Editing a nanobody against a bacterial UPF0033 domain-containing protein

The starting design is a 125-residue nanobody that sits across a helix and neighboring strands of its target, a bacterial UPF0033 domain-containing protein. All structures and binding outcomes here are computed, and none has been tested by experiment.

Target sequence: MSEATVKEVLDITGDTCPITFVKTKIKLEQLEPGEVLEVILRGGEPLQNVPRSVKSEGHQVLKLEQLGDGRYKLLIRRGAD

Starting design: EVQLVESGGGVVQPGGSLRLSCAASGFTFDSVLSYWYRQAAGIERELIASIDTLGDTYYVDSVKGRFTISRDNSENTMYLQMNSLRAEDTGLYYCAKMEFAYDPLYGDYDVYDYWGQGTLVTVSS

The predicted pose of the binder on its target:
């Protein structure tokens, strides 16, 4: 499978829960269904909550990548309305 | 089959220490993101510590400096060393791992935790 084309990048490494999920949710809602958001986040509560929460909101998790410096890259496809 | 079995809970006085263990089967701790949660009565479970595949750790502020997460890859066991315990640390402690499970029907991943059964920690005088 080819790598998904990223529509937007959101960096929440400077945020704490719940702001991390709120920003991600708002950004995903601004995308069209099928478009992909790349989220850069730190370990801890964001890494636990964001992937789980976007799945519960009906979006798809395409990839989680460890960047090796305490940051992670999460690819999320915006789900259907 | 993935299994997580916690042990080491008990009753301890404030200021005391406990070491929790989480024995795993069906996966290895060095290949997954793993963590400890706790749940006090009437409250949602809260993340308290995590360790990733590279060994990087995270702690919530309320336990930072008091608790230490670690793992022993040769024993496939994760630990939580809890020092300077306080009454508010009382609760049921779970080890967990994040699972990414590929779904060929949708071509994406399901994301959820596998949880152990929990081990009870009671901090009281």
């Amino acid at each position: 499978m080819s790598e998904a084309t990223v529509k937007e990048v959101l960096d929440i490494t400077g945020d704490t829960c719940p702001i991390t999920f709120v920003k991600t949710k708002i950004k995903l809602e601004q995308l069209e269904p099928g478009e992909v958001l790349e989220v850069i986040l730190r370990g801890g509560e964001p890494l636990q909550n964001v992937p789980r929460s976007v799945k519960s909101e009906g979006h798809q998790v395409l990839k989680l990548e460890q960047l090796g410096d305490g940051r992670y890259k999460l690819l999320i496809r915006r789900g259907a309305d | 089959e993935v299994q997580l079995v916690e042990s080491g809970g008990g009753v301890v006085q404030p200021g005391g220490s406990l070491r929790l263990s989480c024995a795993a089967s069906g996966f290895t701790f060095d290949s997954v993101l793993s963590y400890w949660y706790r749940q006090a009565a009437g409250i949602e479970r809260e993340l308290i510590a995590s360790i990733d595949t590279l060994g990087d750790t995270y702690y919530v502020d309320s336990v930072k400096g008091r608790f230490t997460i670690s793992r022993d890859n040769s024993e496939n066991t994760m630990y939580l060393q809890m020092n300077s315990l306080r009454a508010e640390d009382t609760g049921l402690y779970y080890c967990a791992k994040m699972e990414f499970a590929y779904d060929p029907l949708y071509g994406d991943y399901d994301v959820y935790d596998y949880w152990g059964q929990g081990t009870l920690v009671t901090v009281s005088s």

Numbering is sequential along each chain, not by an antibody scheme. The binder's CDR1 meets target Leu47 and Gln48, while CDR2 lies against target Gln66 and Tyr72. CDR3 covers target Pro51, Val61 and Leu64 and forms salt bridges with target Arg52 and Lys55. Each round edits the parent sequence, meaning the best design so far.

Round 1. Binder Thr53 hydrogen-bonds to target Gln66, and binder Phe100 rests on target Val61 and Leu64. Do Thr53Leu and Phe100Glu reduce the binder's affinity for the target? Result: Yes, predicted affinity decreases, and both are dropped. No reliable pose emerges, but leucine cannot make threonine's side-chain hydrogen bond, and glutamate probably suits the hydrophobic patch poorly.

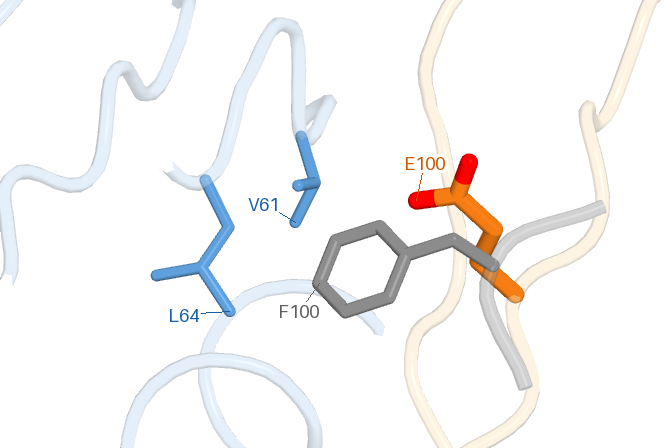
Phe100Glu laid onto the parent's pose, with the old side chain gray, the new one orange, and target Val61 and Leu64 blue. Dashes in these pictures mark polar contacts in a single prediction; some don't hold up in repeat predictions, and the text doesn't count them.

Round 2. Binder Asp52 touches target Gln66 and hydrogen-bonds to target Tyr72, while binder Phe100 covers the hydrophobic patch. Is this binder improved by Asp52Tyr and Phe100Met? Result: It appears not; predicted binding worsens, and the parent sequence stays. The variant's placement is uncertain. Tyrosine may crowd a polar site, or methionine may replace the ring poorly.

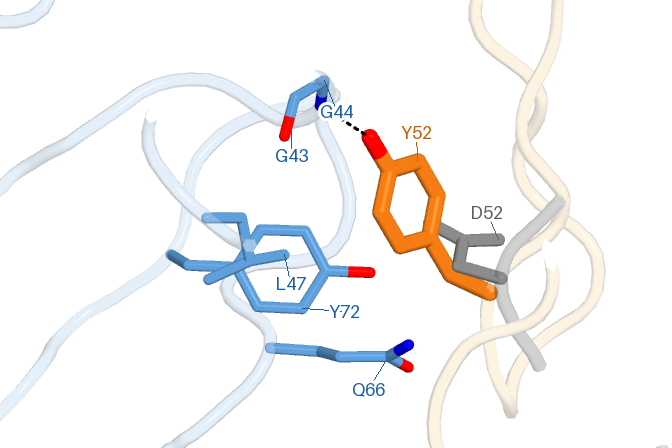
Asp52Tyr near target Leu47, Gln66 and Tyr72.

Round 3. Binder Asp56 grazes target Gly70, and binder Val111 lies on target Pro51. Do Asp56Asn and Val111Ile improve binding, or are they a liability? Result: They improve predicted binding, and both are kept. Asn56 settles against target Gly70, and Ile111 reaches target Arg52 as well as Pro51. Closer packing at either site could explain the gain.

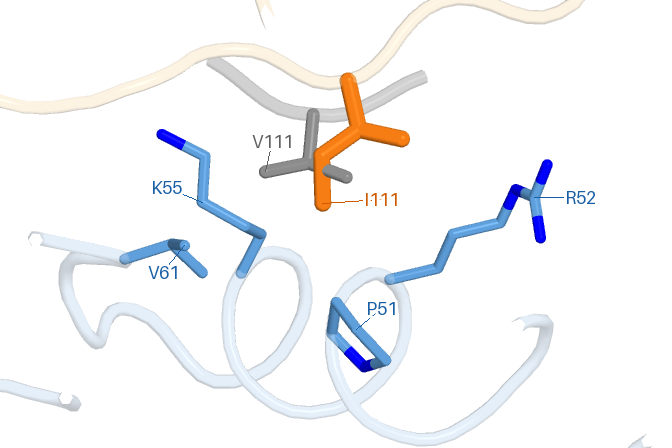
Val111Ile near target Pro51, Arg52, Lys55 and Val61.

Round 4. Binder Asn56 contacts target Gly70, and binder Met98 contacts target Gln48. Does the variant with Asn56Ser and Met98Leu outperform the parent sequence at binding? Result: No, they are predicted to perform alike, so neither edit is kept. Ser56 hydrogen-bonds to the backbone of target Gly68, while Leu98 only brushes target Leu47, Gln48 and Arg52. The new bond may offset looser packing.

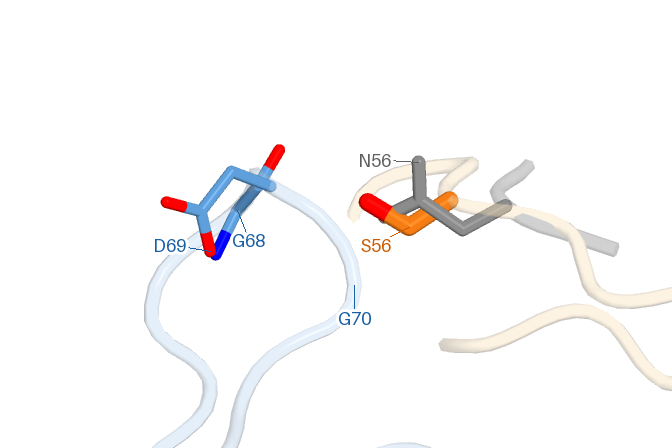
Asn56Ser beside target Gly68, Asp69 and Gly70.

Round 5. Binder Leu54 touches target Gly68, and binder Tyr58 lies over target Gly43 and Gly44. Is binding gained or reduced with Leu54Ile and Tyr58Arg? Result: Greatly reduced, by prediction, and both are discarded. Without a dependable pose the cause is unclear, though arginine may cover the glycines less well than a flat ring.

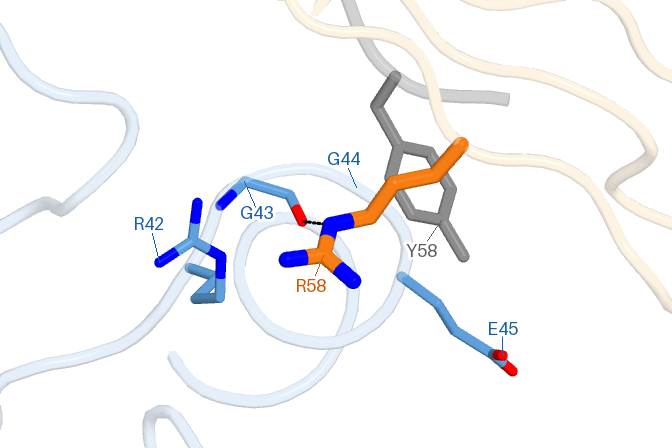
Tyr58Arg near target Arg42, Gly43, Gly44 and Glu45.

Round 6. Binder Asp52 hydrogen-bonds to target Tyr72, and binder Asp108 forms a salt bridge with target Lys55. Do Asp52Tyr and Asp108Lys reduce affinity? Result: Yes, predicted affinity falls sharply, and the parent sequence stands. The binder cannot be placed reliably. Lysine would likely repel target Lys55, and tyrosine may again be too bulky.

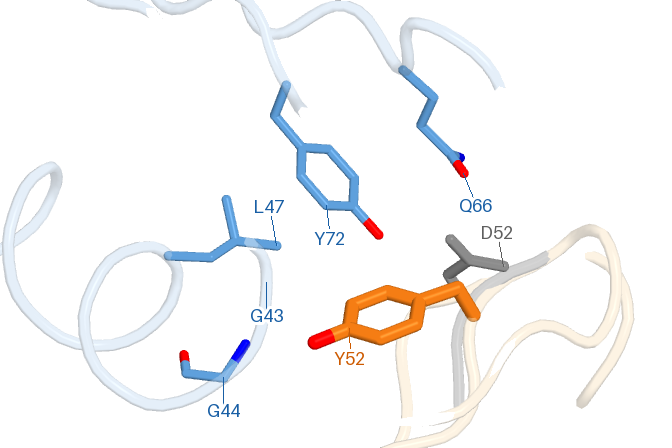
Asp52Tyr laid onto the parent's pose, near target Leu47, Gln66 and Tyr72.

Round 7. Binder Tyr58 covers target Gly43 and Gly44, while binder Phe100 and Ile111 share target Pro51. Is this binder improved by Tyr58Arg, Phe100Tyr and Ile111Gln? Result: It appears not; predicted binding worsens greatly, and all are dropped. No trustworthy pose results. Each edit makes a packing side chain more polar, which may make it costlier to bury.

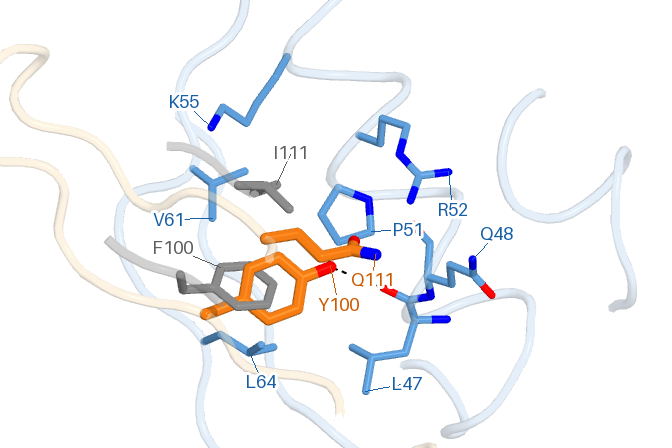
Phe100Tyr and Ile111Gln near target Pro51, Arg52, Val61 and Leu64.

Round 8. Binder Ser31 has no lasting target contact, while binder Leu33 and Met98 touch target Leu47 and Gln48, respectively. Do Ser31Pro, Leu33Met and Met98Leu improve binding, or are they a liability? Result: They greatly improve predicted binding, and all are carried forward. Met33 spans target Gly43 and Leu47, and Leu98 meets target Leu47 and Gln48. Binder Val32 now reaches target Leu64, and binder Tyr35 hydrogen-bonds to the backbone of target Gly44. CDR1 may be better seated, perhaps stiffened by proline, but no single edit can be credited.

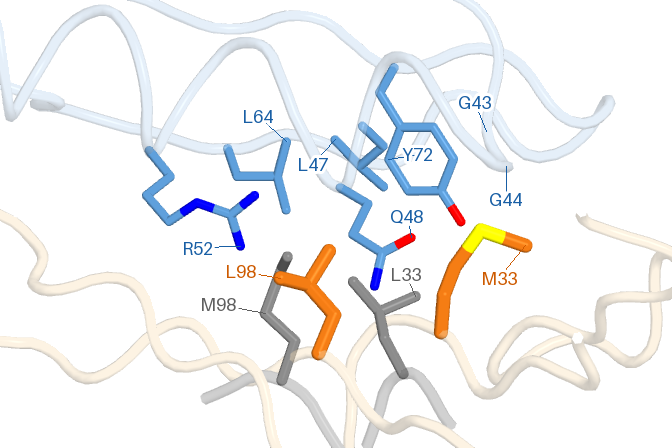
Leu33Met and Met98Leu near target Gly43, Leu47 and Gln48.

Round 9. Binder Leu54 contacts target Gln66 and Gly68, binder Leu98 contacts target Leu47 and Gln48, and binder Ile111 contacts target Pro51, Arg52 and Lys55. Does the variant with Leu54Val, Leu98Phe and Ile111Asp outperform the parent sequence? Result: No, it is predicted to underperform badly and is set aside. Its pose is unresolved. Phenylalanine may crowd the helix, and aspartate may sacrifice useful packing despite the positive charges nearby.

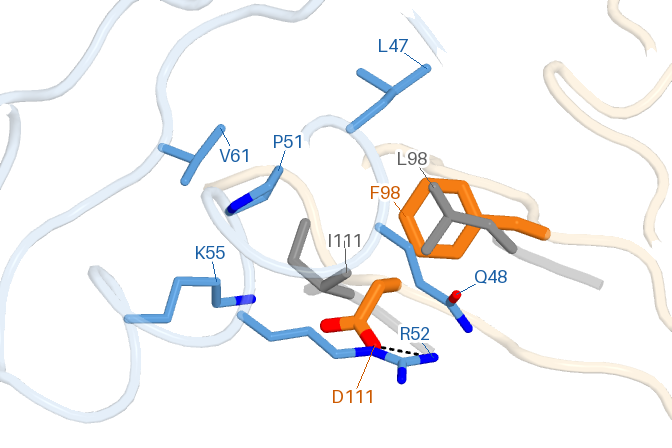
Ile111Asp and Leu98Phe near target Leu47, Gln48, Pro51 and Arg52.

Round 10. Binder Asp52 hydrogen-bonds to target Gln66 and Tyr72, and binder Phe100 covers target Pro51, Val61 and Leu64. Is binding gained or reduced with Asp52Glu and Phe100Tyr? Result: Sharply reduced in the model, so neither is kept. Tyr100 adds a hydrogen bond to the backbone of target Leu47, and Glu52 holds target Tyr72, but binder positions 52 and 53 lose their bonds to target Gln66. Either larger side chain may push the loops out of register.

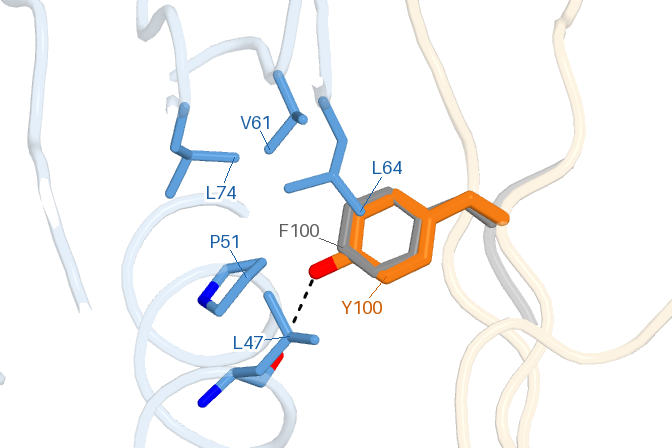
Phe100Tyr near target Leu47, Pro51, Val61 and Leu64.

Round 11. Binder Asn56 touches target Gly70, and binder Asp113 forms a salt bridge with target Arg52. Do Asn56Ser and Asp113Tyr reduce affinity? Result: Yes, predicted affinity drops steeply, and both are discarded. Ser56 bonds to the backbone of target Gly68 and Gly70, while Tyr113 trades the salt bridge for contact with target Gln48, which binder Tyr35 and Tyr37 no longer lie against. Since Asn56Ser was part of a neutral pair earlier, Asp113Tyr is the likelier cause, though it is not isolated.

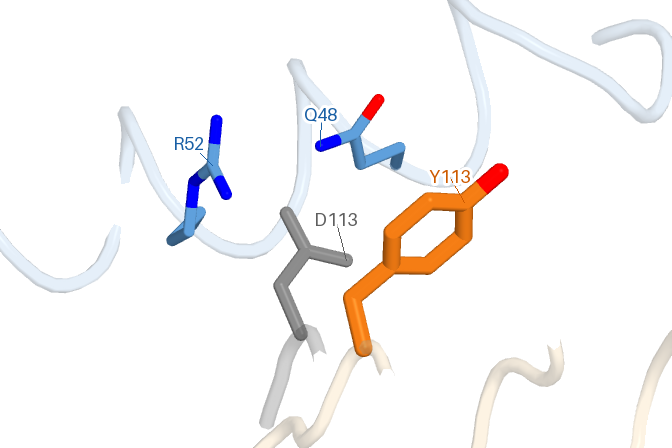
Asp113Tyr beside target Gln48 and Arg52.

Round 12. Binder Asp52 hydrogen-bonds to target Gln66 and Tyr72, and binder Thr53 also bonds to that glutamine. Is this binder improved by Asp52Asn and Thr53Gln? Result: It appears not; predicted binding hardly changes, and the parent sequence stays. Asn52 bonds to target Tyr72 and Gln53 to target Gln66, suggesting that binder position 52 depends more on size and hydrogen bonding than on charge.

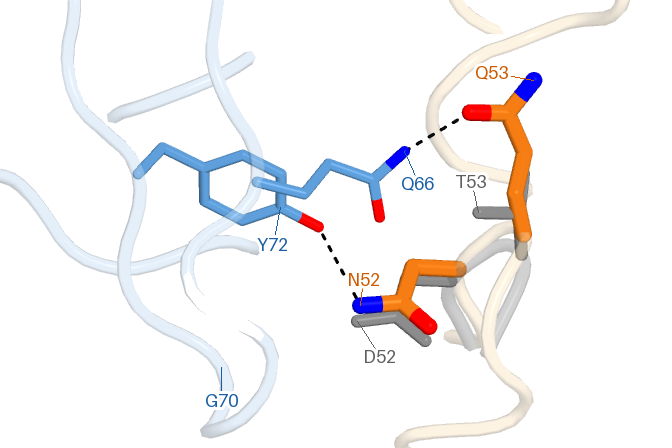
Asp52Asn and Thr53Gln near target Gln66, Gly70 and Tyr72.

Round 13. Binder Tyr35 meets target Gly44 and Gln48, binder Leu54 meets target Gln66 and Gly68, and binder Tyr109 runs along target Val61 to Lys63. Do Tyr35Glu, Leu54Phe and Tyr109Leu improve binding, or are they a liability? Result: Neither; together they are predicted to be about neutral and are not kept. Glu35 hydrogen-bonds to target Gln48, and Phe54 retains leucine's partners. Leu109 preserves the packing and the bonds to target Lys55 and Val61, probably because those bonds use its backbone.

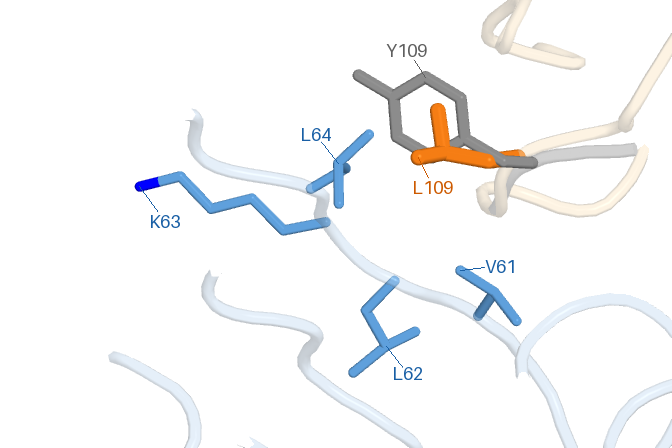
Tyr109Leu beside target Val61, Leu62, Lys63 and Leu64.

Round 14. Binder Phe100 sits on target Pro51, Val61 and Leu64, and binder Asp110 pairs with target Lys55. Does the variant with Phe100Trp and Asp110Glu outperform the parent sequence? Result: No, its predicted binding is far weaker, and it is dropped. Trp100 additionally reaches target Leu74 and Glu110 keeps the salt bridge, while binder Asp52 loses its bond to target Gln66. These contacts do not explain so large a loss.

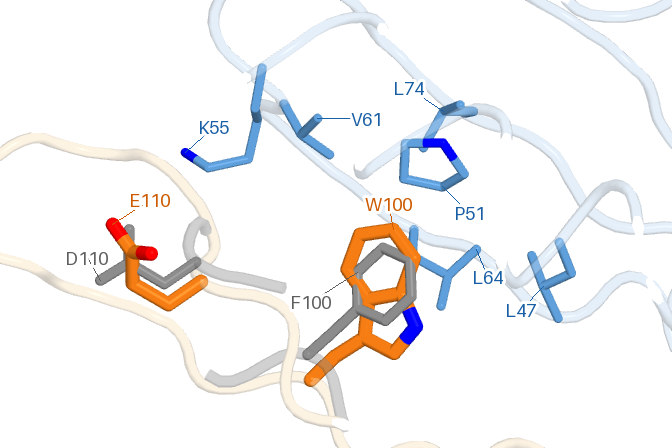
Phe100Trp and Asp110Glu near target Pro51, Lys55, Leu64 and Leu74.

Round 15. Binder Leu54 rests on target Gln66 and Gly68, and binder Leu98 on target Leu47 and Gln48. Is binding gained or reduced with Leu54His and Leu98Pro? Result: Predicted binding is much reduced, and neither is kept. His54 adds a hydrogen bond to target Gln66, but Pro98 only grazes target Arg52. Lost helix packing, or a distorted CDR3 base, may be responsible.

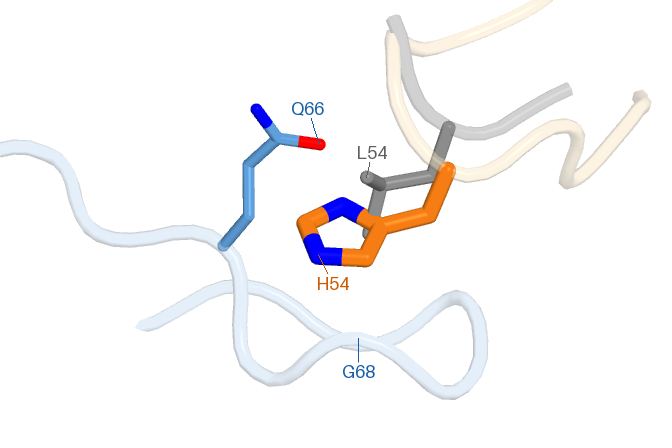
Leu54His beside target Gln66 and Gly68.

Round 16. Binder Leu54 contacts target Gln66 and Gly68, whereas binder Asp103 has no consistent target partner. Do Leu54Arg and Asp103Asn reduce affinity? Result: Yes, predicted affinity decreases greatly, and the parent sequence remains. Arg54 only skims target Gln66 to Gly68, and binder Asp52 loses its bond to target Gln66. Arginine may loosen CDR2, although an indirect effect of Asp103Asn is possible.

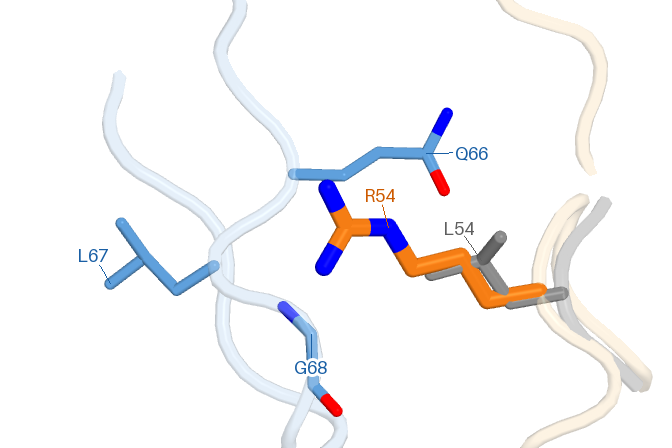
Leu54Arg beside target Gln66, Leu67 and Gly68.

Round 17. Binder Glu99 and Ala101 flank Phe100 without steadily touching the target. Is this binder improved by Glu99Val and Ala101Val? Result: It appears so; predicted binding improves, and both are kept. Neither valine makes lasting target contact, but the backbone of binder Tyr106 bonds to target Gln60, and binder Ile111 reaches target Val61. Both contacts also arise in poorer variants, so they do not explain the gain alone. The β-branched valines may stabilize the shape of CDR3.

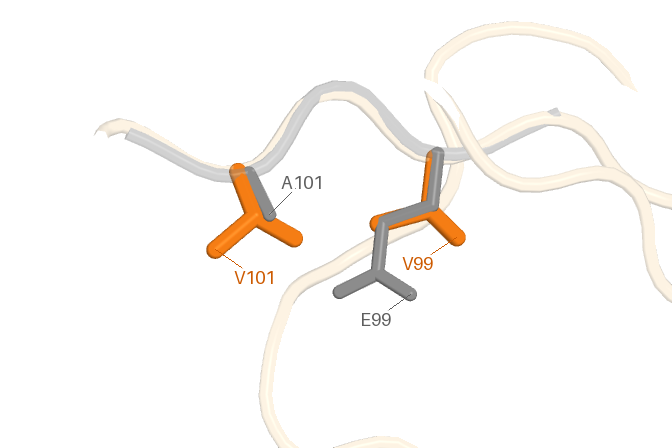
Glu99Val and Ala101Val, with no target residue close enough to draw.

The best design comes from round 17 and is predicted to bind far better than the start, with a confidently modeled interface. It carries Ser31Pro, Leu33Met, Asp56Asn, Met98Leu, Glu99Val, Ala101Val and Val111Ile.

Final design: EVQLVESGGGVVQPGGSLRLSCAASGFTFDPVMSYWYRQAAGIERELIASIDTLGNTYYVDSVKGRFTISRDNSENTMYLQMNSLRAEDTGLYYCAKLVFVYDPLYGDYDIYDYWGQGTLVTVSS

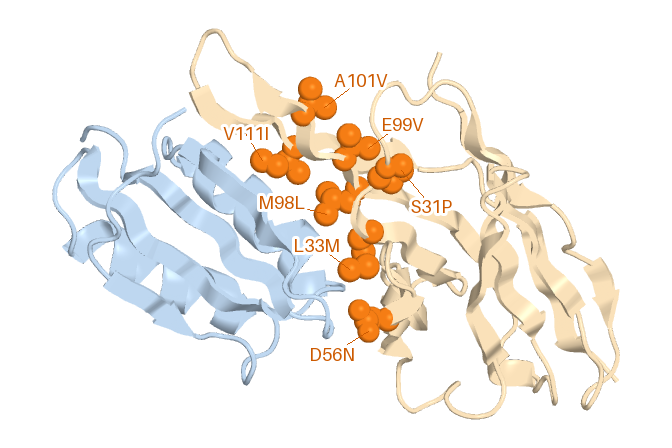
The final complex, with the target pale blue, the binder pale orange, and side chains that differ from the start as orange spheres.

What does this target want from a binder? The predictions favor well-fitted hydrophobic side chains over target Leu47, Pro51, Val61 and Leu64, supplied by binder Val32, Leu98, Phe100 and Ile111. Around them, they favor aspartates at binder positions 108, 110 and 113, facing target Lys55 and Arg52. In CDR2, they favor a compact hydrogen-bonding residue at 52 and a polar one at 53, facing target Tyr72 and Gln66, with a nonpolar residue at 54. Binder position 109 bonds through its backbone and appears to accept tyrosine or leucine. Binder Pro31, Met33, Asn56, Val99 and Val101 all belong to favored combinations, so even residues off the contact surface deserve attention.

Because the edits come in groups, individual blame is uncertain. Still, the predictions disfavor variants that replace binder Phe100, enlarge position 52, put arginine at 54 or 58, put proline or phenylalanine at 98, make 111 polar, or remove the acid at 108 or 113.